The target is thioredoxin from a flowering plant: MAAGEGQVIAPNSVDEWKQLFQKGVESNKLVVVDFTASWCGPCRFIAPILAEIAKKTPHVIVAKVDVDELKVLTAYCLLYCIPLYISQPVAAEFGVEAMPTFVFLKEGKEIDRVVGARKEELQAKITQHGTVVA

The starting antibody Fv, with its heavy chain (HC) and light chain (LC) each numbered sequentially: VH: EVQLVESGGGLVQPGGSLRLSCAASGFTGPTLLAHWVRQAPGKGLEWVAGIILSWQRGYYADSVKGRFTISADTSKNTAYLQMNSLRAEDTAVYYCARGEGKDSAFYAYWGQGTLVTVSS VL: DIQMTQSPSSLSASVGDRVTITCRASQDVYNDLAWYQQKPGKAPKLLISWADRLQSGVPSRFSGSGSGTDFTLTISSLQPEDFATYYCQQSSDPLGTFGQGTKVEIK

Computed backbone of the complex, before any changes:
Amino acid sequence: MAAGEGQVIAPNSVDEWKQLFQKGVESNKLVVVDFTASWCGPCRFIAPILAEIAKKTPHVIVAKVDVDELKVLTAYCLLYCIPLYISQPVAAEFGVEAMPTFVFLKEGKEIDRVVGARKEELQAKITQHGTVVA
Amino acid sequence: EVQLVESGGGLVQPGGSLRLSCAASGFTGPTLLAHWVRQAPGKGLEWVAGIILSWQRGYYADSVKGRFTISADTSKNTAYLQMNSLRAEDTAVYYCARGEGKDSAFYAYWGQGTLVTVSS
Amino acid sequence: DIQMTQSPSSLSASVGDRVTITCRASQDVYNDLAWYQQKPGKAPKLLISWADRLQSGVPSRFSGSGSGTDFTLTISSLQPEDFATYYCQQSSDPLGTFGQGTKVEIK
Repeated sequence: MAAGEGQVIAPNSVDEWKQLFQKGVESNKLVVVDFTASWCGPCRFIAPILAEIAKKTPHVIVAKVDVDELKVLTAYCLLYCIPLYISQPVAAEFGVEAMPTFVFLKEGKEIDRVVGARKEELQAKITQHGTVVA
Repeated sequence: EVQLVESGGGLVQPGGSLRLSCAASGFTGPTLLAHWVRQAPGKGLEWVAGIILSWQRGYYADSVKGRFTISADTSKNTAYLQMNSLRAEDTAVYYCARGEGKDSAFYAYWGQGTLVTVSS
Repeated sequence: DIQMTQSPSSLSASVGDRVTITCRASQDVYNDLAWYQQKPGKAPKLLISWADRLQSGVPSRFSGSGSGTDFTLTISSLQPEDFATYYCQQSSDPLGTFGQGTKVEIK
């Protein structure tokens, strides 16, 4: 339980992604997925900002996918994009055209995104979508 | 010992097509992107296209969008540039270029260039 | 489209001079900027990556500075072999964009 709370999580297996996705759905928590790359300068700029936001909003699940780690990207898509009996090109189906892209998921569905290292917009949308309404 | 070798250049009529290849060898670190950069005679450098190798996703300069397609066969360490509907302004030396690892977006390695001439 | 504007487009200088070339981006490119040297008939050579990181084998008289939109390449003491055209290049996304180049001529 304490593992991953208040930090940016980098799941690296199908099981880890499944657990994270299920946790978000079951607890009605916002899940923010950062699509990033090591060669991406704006990604490097925003990474510490995202880490600080994760610390301040531990009730929001923050995860990242490095687009160059094929195993991690494949695991994400097996759970999110590809049904059990259908194969398809994983990266092309995400609709991610630029890095970083932050995809906001609630109840297993994309509800918003931020394209680019847009610090203020990222913070505003995490606050907006991360508020639990009774 | 890193080598990038372009091939496939030549003379072609306007409206024609060419396919350029760039064979890569000698890299010791991961290469995550591949790029094509061109230079018209007496002119500056112009980035043409790039590909994220893991995604096989191509990106293009506005001047070539819809006409050029970048691709790669990672099992052969070779990138390709398919050039269709060629125009006189596409006449240039075409270089392939790459970096390594987190520096993949900076062009530490260049081929020798291959000349494409588009003329009637 | 990120536009990269270099200044000046050409210059003449003597051996030993301090030479400064500037590059301005039309929008924030963070520190995703490289400098290249190109001699006639040759492929470009990467001098500086990440705005200020000197590439291995590049003489220490070359230096880069800046971030965001304004960048500078400095040659502290020009040598005869530094006669070349210099380009900046942003790589803030997969889309690379070059400046138009600065030709450095030795008097």

All structures and binding effects here are computed rather than measured, so they may be mistaken.

Does swapping HC Gln56 to Gly and HC Lys102 to Gln weaken or strengthen the association? Gln56, in CDR-H2, has no lasting contact with the target, while Lys102, in CDR-H3, rests against target Ser38.

Result: The pair is predicted to strengthen it, and this variant becomes the working design. Gly56 also makes no lasting contact, but Gln102 hydrogen-bonds to target Arg44. A neutral amide plausibly suits that positive neighbour better than lysine does, though either swap could be responsible.

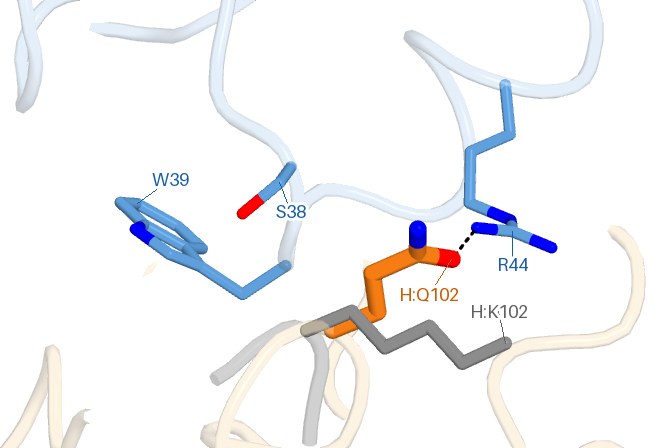
HC Lys102 to Gln, with the old side chain in gray, the new one in orange, and target Ser38, Trp39 and Arg44 in blue. These views use one predicted model apiece and draw its polar contacts as dashes; the description keeps to bonds found in a majority of the models.

What should we expect from HC Arg57 to Phe? This CDR-H2 arginine lies against target Glu97 and forms a salt bridge with it.

Result: Predicted binding is greatly impaired, so Arg57 stays. The variant cannot be placed reliably on the target, which leaves its contacts unknown. The likely problem is that an uncharged ring cannot replace arginine as the partner of a carboxylate.

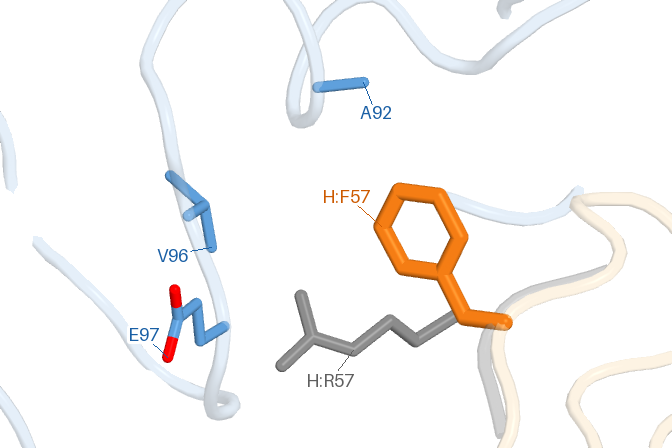
HC Arg57 to Phe, laid onto the earlier design's pose beside target Ala92, Val96 and Glu97.

Is HC Leu33 to Phe, together with HC Ser54 to Val, an upgrade? Leu33 in CDR-H1 sits against target Trp39, and Ser54 in CDR-H2 against target Asp68.

Result: No, it is a large predicted downgrade, and both swaps are dropped. There is no trustworthy structure to inspect. Phenylalanine may crowd the tryptophan, or valine may put a greasy branch beside an acid that prefers a hydroxyl.

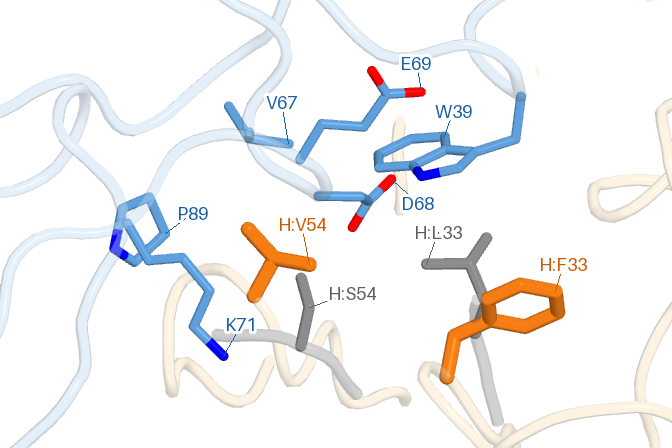
HC Leu33 to Phe and Ser54 to Val, overlaid on the earlier pose near target Trp39, Val67, Asp68 and Lys71.

Does binding go down after HC Arg57 to Asn and HC Ser104 to Arg? Arg57 pairs with target Glu97, and Ser104 in CDR-H3 touches target Trp39.

Result: Yes, predicted binding falls sharply, and the working design stands. The modelled complex is too uncertain to show contacts. Asparagine is shorter than arginine and lacks its charge, while a long side chain at HC 104 may not fit beside Trp39. Either could account for the fall.

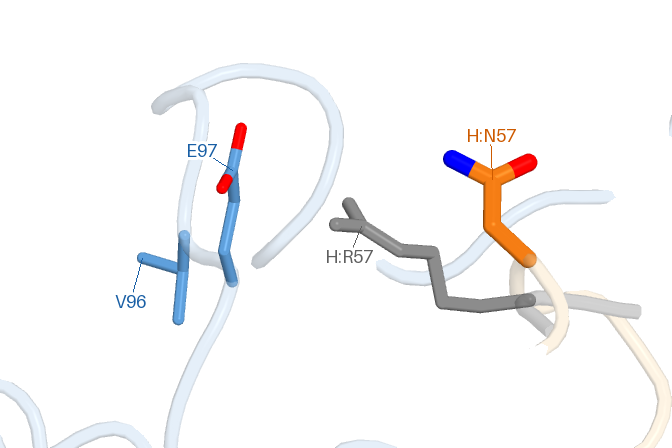
HC Arg57 to Asn, placed on the earlier pose with target Val96 and Glu97.

How does LC Ser92 to Trp affect the bound state? This CDR-L3 serine touches Pro42, in a helix of the target.

Result: The bound state is predicted to be stabilised, and the swap is carried forward. Trp92 spreads over target Gly41, Pro42 and Phe45, and covering that nonpolar patch may explain the gain in this design. Other contacts shift too. LC Asp32 gains a salt bridge to target Arg44 as HC Gln102 loses its hydrogen bond there. LC Tyr30 comes off target Pro42, and HC Ser54 no longer presses against target Asp68.

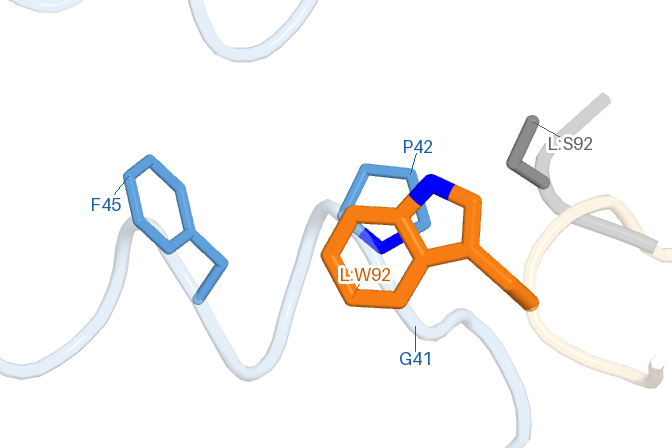
LC Ser92 to Trp beside target Gly41, Pro42 and Phe45.

Is HC Ser54 to Asn, with HC Gly101 to Tyr, favourable or unfavourable? Ser54 now hydrogen-bonds to target Asp68 and, through its own backbone, to target Lys71. Gly101 in CDR-H3 only grazes target Ser38 and Trp39.

Result: The prediction is unfavourable, so neither is kept. Asn54 retains the Lys71 bond, rests on Asp68 and hydrogen-bonds to the target backbone at Val67 and Asp68. Tyr101 finds no stable partner. These contacts do not explain the loss, which might instead come from giving up glycine's flexibility.

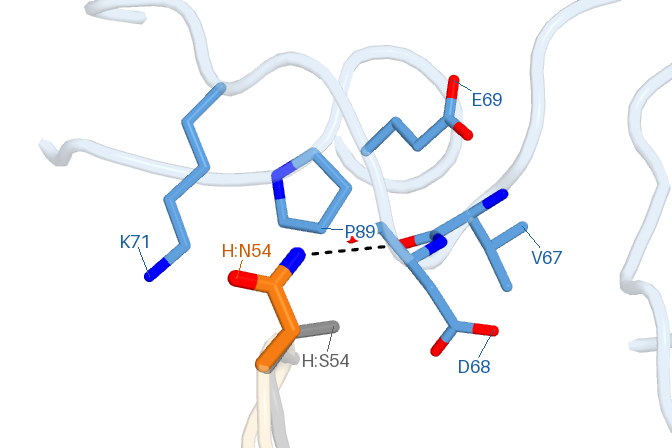
HC Ser54 to Asn among target Val67, Asp68, Glu69, Lys71 and Pro89.

Would HC Leu32 to Tyr plus LC Pro94 to Leu be an upgrade? Leu32 in CDR-H1 contacts target Trp39 and Asp68, and Pro94 in CDR-L3 meets the same tryptophan.

Result: Yes, it is a predicted upgrade, and both join the working design. Each new residue keeps its predecessor's partners, so the gain may reflect a closer fit around Trp39 from either chain. Elsewhere, HC Ser54 settles back against target Asp68 and HC Gln102 meets target Ser38. HC Trp55 leaves target Ala91, and LC Asp32 loses its salt bridge.

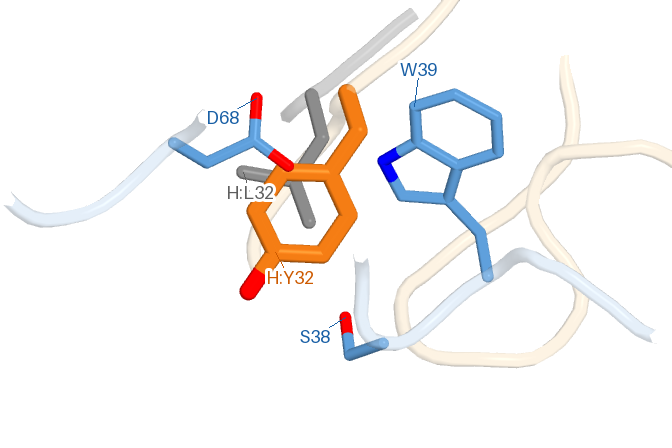
HC Leu32 to Tyr with target Ser38, Trp39 and Asp68.

Do HC Trp55 to Thr and HC Arg57 to Lys tighten or loosen the association? Trp55 in CDR-H2 covers a hydrophobic patch of target Val67, Pro89, Ala92, Val96 and Met99. Arg57 at this stage simply lies against target Glu97.

Result: They are predicted to loosen it and are set aside. Lys57 forms a salt bridge with Glu97, but Thr55 has no consistent contact, and HC Ser54 loses its bond to target Lys71. Uncovering the hydrophobic patch seems the likelier cost, although the swaps are not separated here.

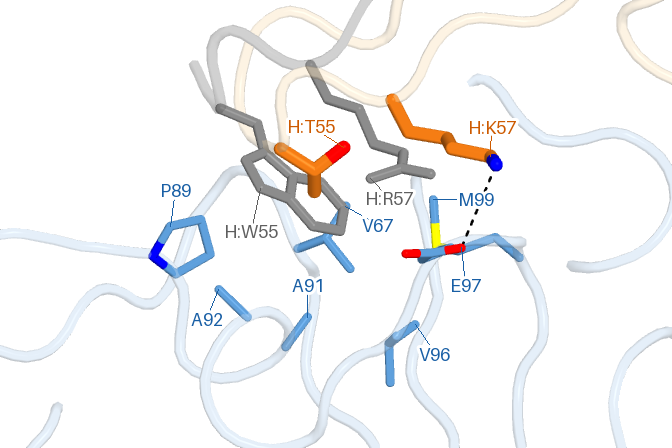
HC Trp55 to Thr and Arg57 to Lys near target Val67, Pro89, Val96, Glu97 and Met99.

What is the expected outcome of HC Tyr59 to Arg with LC Asp32 to Met? Tyr59 in CDR-H2 hydrogen-bonds to the backbone of target Glu97. Asp32 in CDR-L1 just brushes target Gly41 and Pro42.

Result: Binding is expected to be severely impaired, and the working design is unchanged. No dependable binding geometry emerges. Arginine may fail to reproduce the tyrosine's hydrogen bond, and methionine removes a negative charge near target Arg44, so both are suspects.

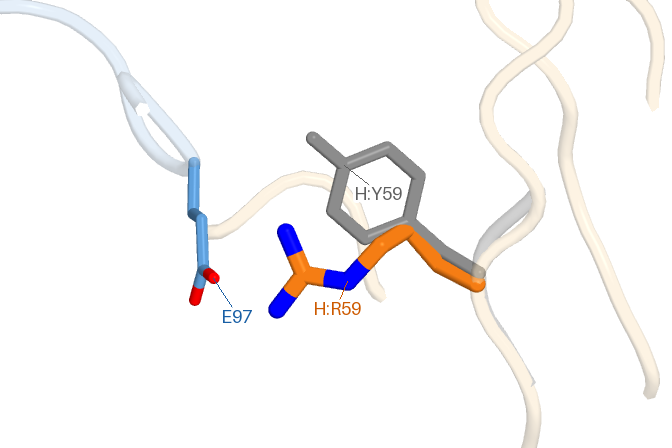
HC Tyr59 to Arg, superimposed on the earlier pose next to target Glu97.

Does binding drop with LC Asp32 to Ile alone? The aspartate makes only glancing contact with target Gly41 and Pro42.

Result: Yes, computed binding drops steeply, so Asp32 remains. Ile32 sits against target Gly41 and Phe45, yet this added nonpolar contact does not pay. The aspartate's charge may matter near Arg44 even when no salt bridge is modelled.

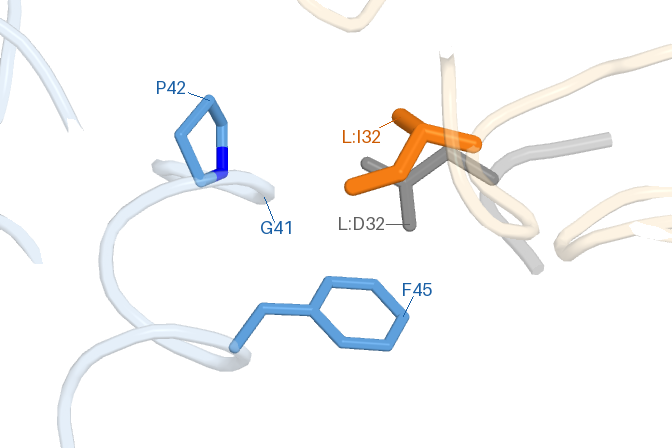
LC Asp32 to Ile with target Gly41, Pro42 and Phe45.

What does HC Gly101 to Ala do to the bound state? The glycine lies at the very edge of contact with target Trp39.

Result: The modelled bound state is destabilised, and glycine is retained. Ala101 has no regular contact with the target. Both variants with a side chain here fare worse, which suggests that CDR-H3 needs a backbone shape or a tight space that suits glycine.

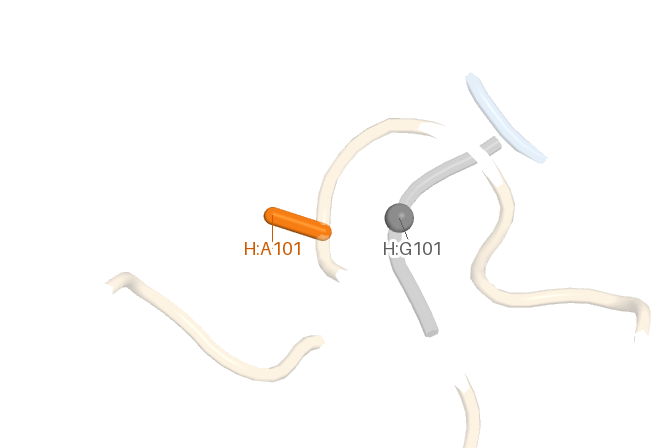
HC Gly101 to Ala, with no target residue near enough to draw.

Does HC Trp55 to Tyr work for or against binding? The tryptophan spans target Val67, Pro89, Ala92, Val96 and Met99.

Result: It is predicted to work against it, and Trp55 stays. Tyr55 contacts target Val67, Pro89, Ala91 and Val96 and hydrogen-bonds to the Val96 backbone. However, it misses Ala92 and Met99, and the bond from HC Ser54 to target Lys71 goes. A polar hydroxyl may be a poor match for this greasy patch, even with a partner.

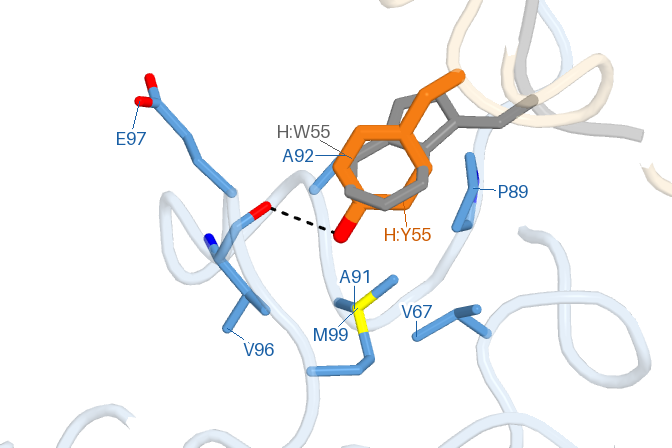
HC Trp55 to Tyr among target Val67, Pro89, Ala91, Ala92, Val96 and Met99.

Does LC Asp32 to Gln strengthen or weaken the association? Again, the aspartate only skims target Gly41 and Pro42.

Result: It greatly weakens the predicted association and is not kept. Gln32 rests on Gly41, while HC Trp55 trades target Pro89 for Leu70 and HC Ser54 loses its bond to target Lys71. Polarity alone appears insufficient. Ile, Gln and Met are all neutral and bulkier than aspartate, so its charge, its compactness or both may matter.

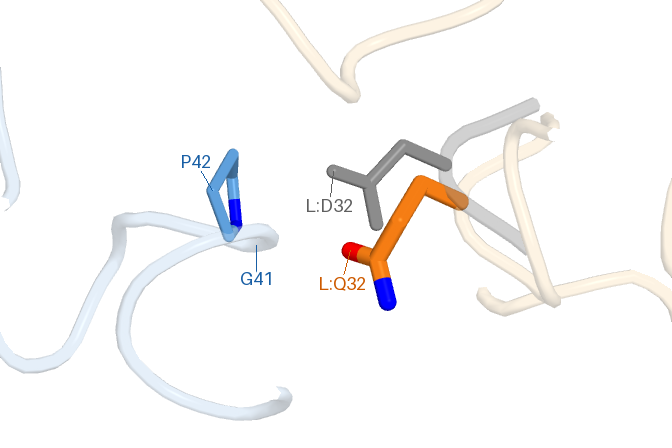
LC Asp32 to Gln next to target Gly41 and Pro42.

How should HC Trp55 to Leu compare with the working design? The ring being replaced lies across target Val67, Pro89, Ala92, Val96 and Met99.

Result: Predicted binding is comparable, and the working design keeps Trp55. Leu55 touches Pro89 and Met99, while HC Ser54 exchanges its bond to target Lys71 for one to the Val67 backbone. Since leucine holds level where tyrosine does not, hydrophobic character with enough reach may count for more than ring size.

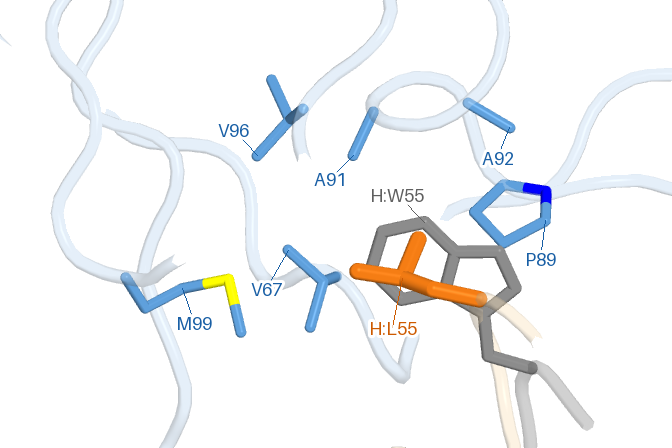
HC Trp55 to Leu with target Val67, Pro89, Ala91, Ala92, Val96 and Met99.

Is HC Tyr32 to Pro a step up? The tyrosine leans on target Trp39 and Asp68.

Result: No, it is a predicted step down, so Tyr32 stays. Pro32 keeps Trp39 but not Asp68, and HC Ser104 also loses touch with Trp39. Proline's short, rigid ring may reshape the loops around the tryptophan.

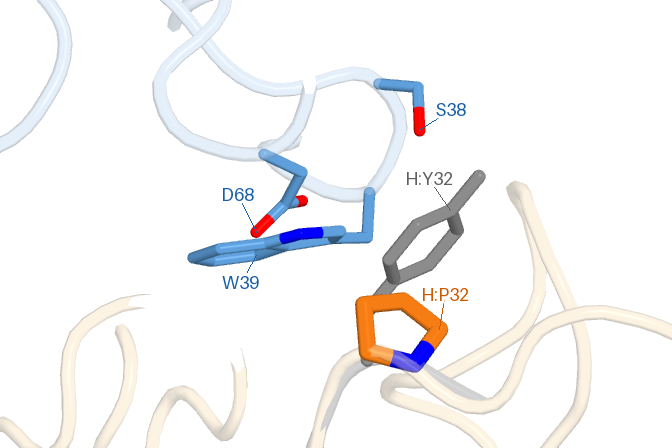
HC Tyr32 to Pro beside target Ser38, Trp39 and Asp68.

Does binding fall after LC Trp92 to Ser, which restores the starting residue? The tryptophan now contacts target Gly41 and Pro42.

Result: No, predicted binding rises instead, and the swap is adopted. Ser92 hardly reaches Pro42, but LC Tyr30 gains contact with target Pro42 and Ala117, and HC Trp55 trades target Met99 for Ala91. The opposite swap helped before HC Tyr32 and LC Leu94 arrived, so the preference here seems to depend on context. Trp92 had already lost its contact with target Phe45, and removing it may give Tyr30 room.

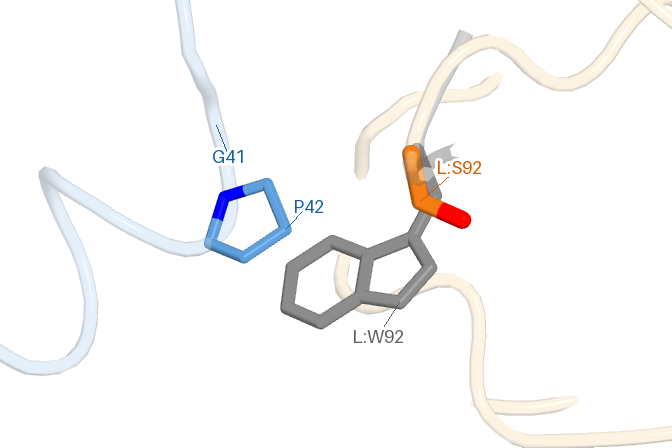
LC Trp92 to Ser with target Gly41 and Pro42.

That variant is the best of the series, with predicted binding far better than the start. It carries HC Leu32 to Tyr, HC Gln56 to Gly, HC Lys102 to Gln and LC Pro94 to Leu.

Its sequence is: VH: EVQLVESGGGLVQPGGSLRLSCAASGFTGPTYLAHWVRQAPGKGLEWVAGIILSWGRGYYADSVKGRFTISADTSKNTAYLQMNSLRAEDTAVYYCARGEGQDSAFYAYWGQGTLVTVSS VL: DIQMTQSPSSLSASVGDRVTITCRASQDVYNDLAWYQQKPGKAPKLLISWADRLQSGVPSRFSGSGSGTDFTLTISSLQPEDFATYYCQQSSDLLGTFGQGTKVEIK

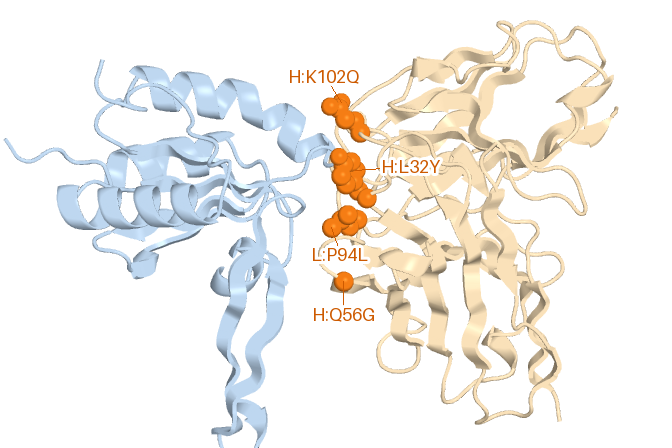
The final complex, with the target in pale blue, the binder in pale orange and side chains that differ from the start as orange spheres.

So what does this thioredoxin want from a binder? The predictions favour a close, mostly nonpolar enclosure for target Trp39, built from HC Tyr32, Leu33, Ile52 and Ser104 together with LC Leu94. The patch around target Val67 and Pro89 suits a substantial hydrophobic side chain at HC 55, either Trp or Leu. LC Tyr30 and Trp50 lay aromatic rings along the target helix from Gly41 to Phe45, and in the final setting a small serine is preferred at LC 92.

Around these patches, the predictions favour matched polar partners: HC Ser54 for target Asp68, HC Tyr59 and a positive residue at HC 57 for target Glu97, and a compact acid at LC 32 near target Arg44. HC Gln102 also pairs with Arg44, though its benefit is seen only alongside HC Gly56. They argue against Phe at HC 57, Tyr at HC 55, Pro at HC 32, bulkier neutral residues at LC 32 and replacing HC Gly101. Those last two positions show that a residue can make very little contact with the target and still be costly to change.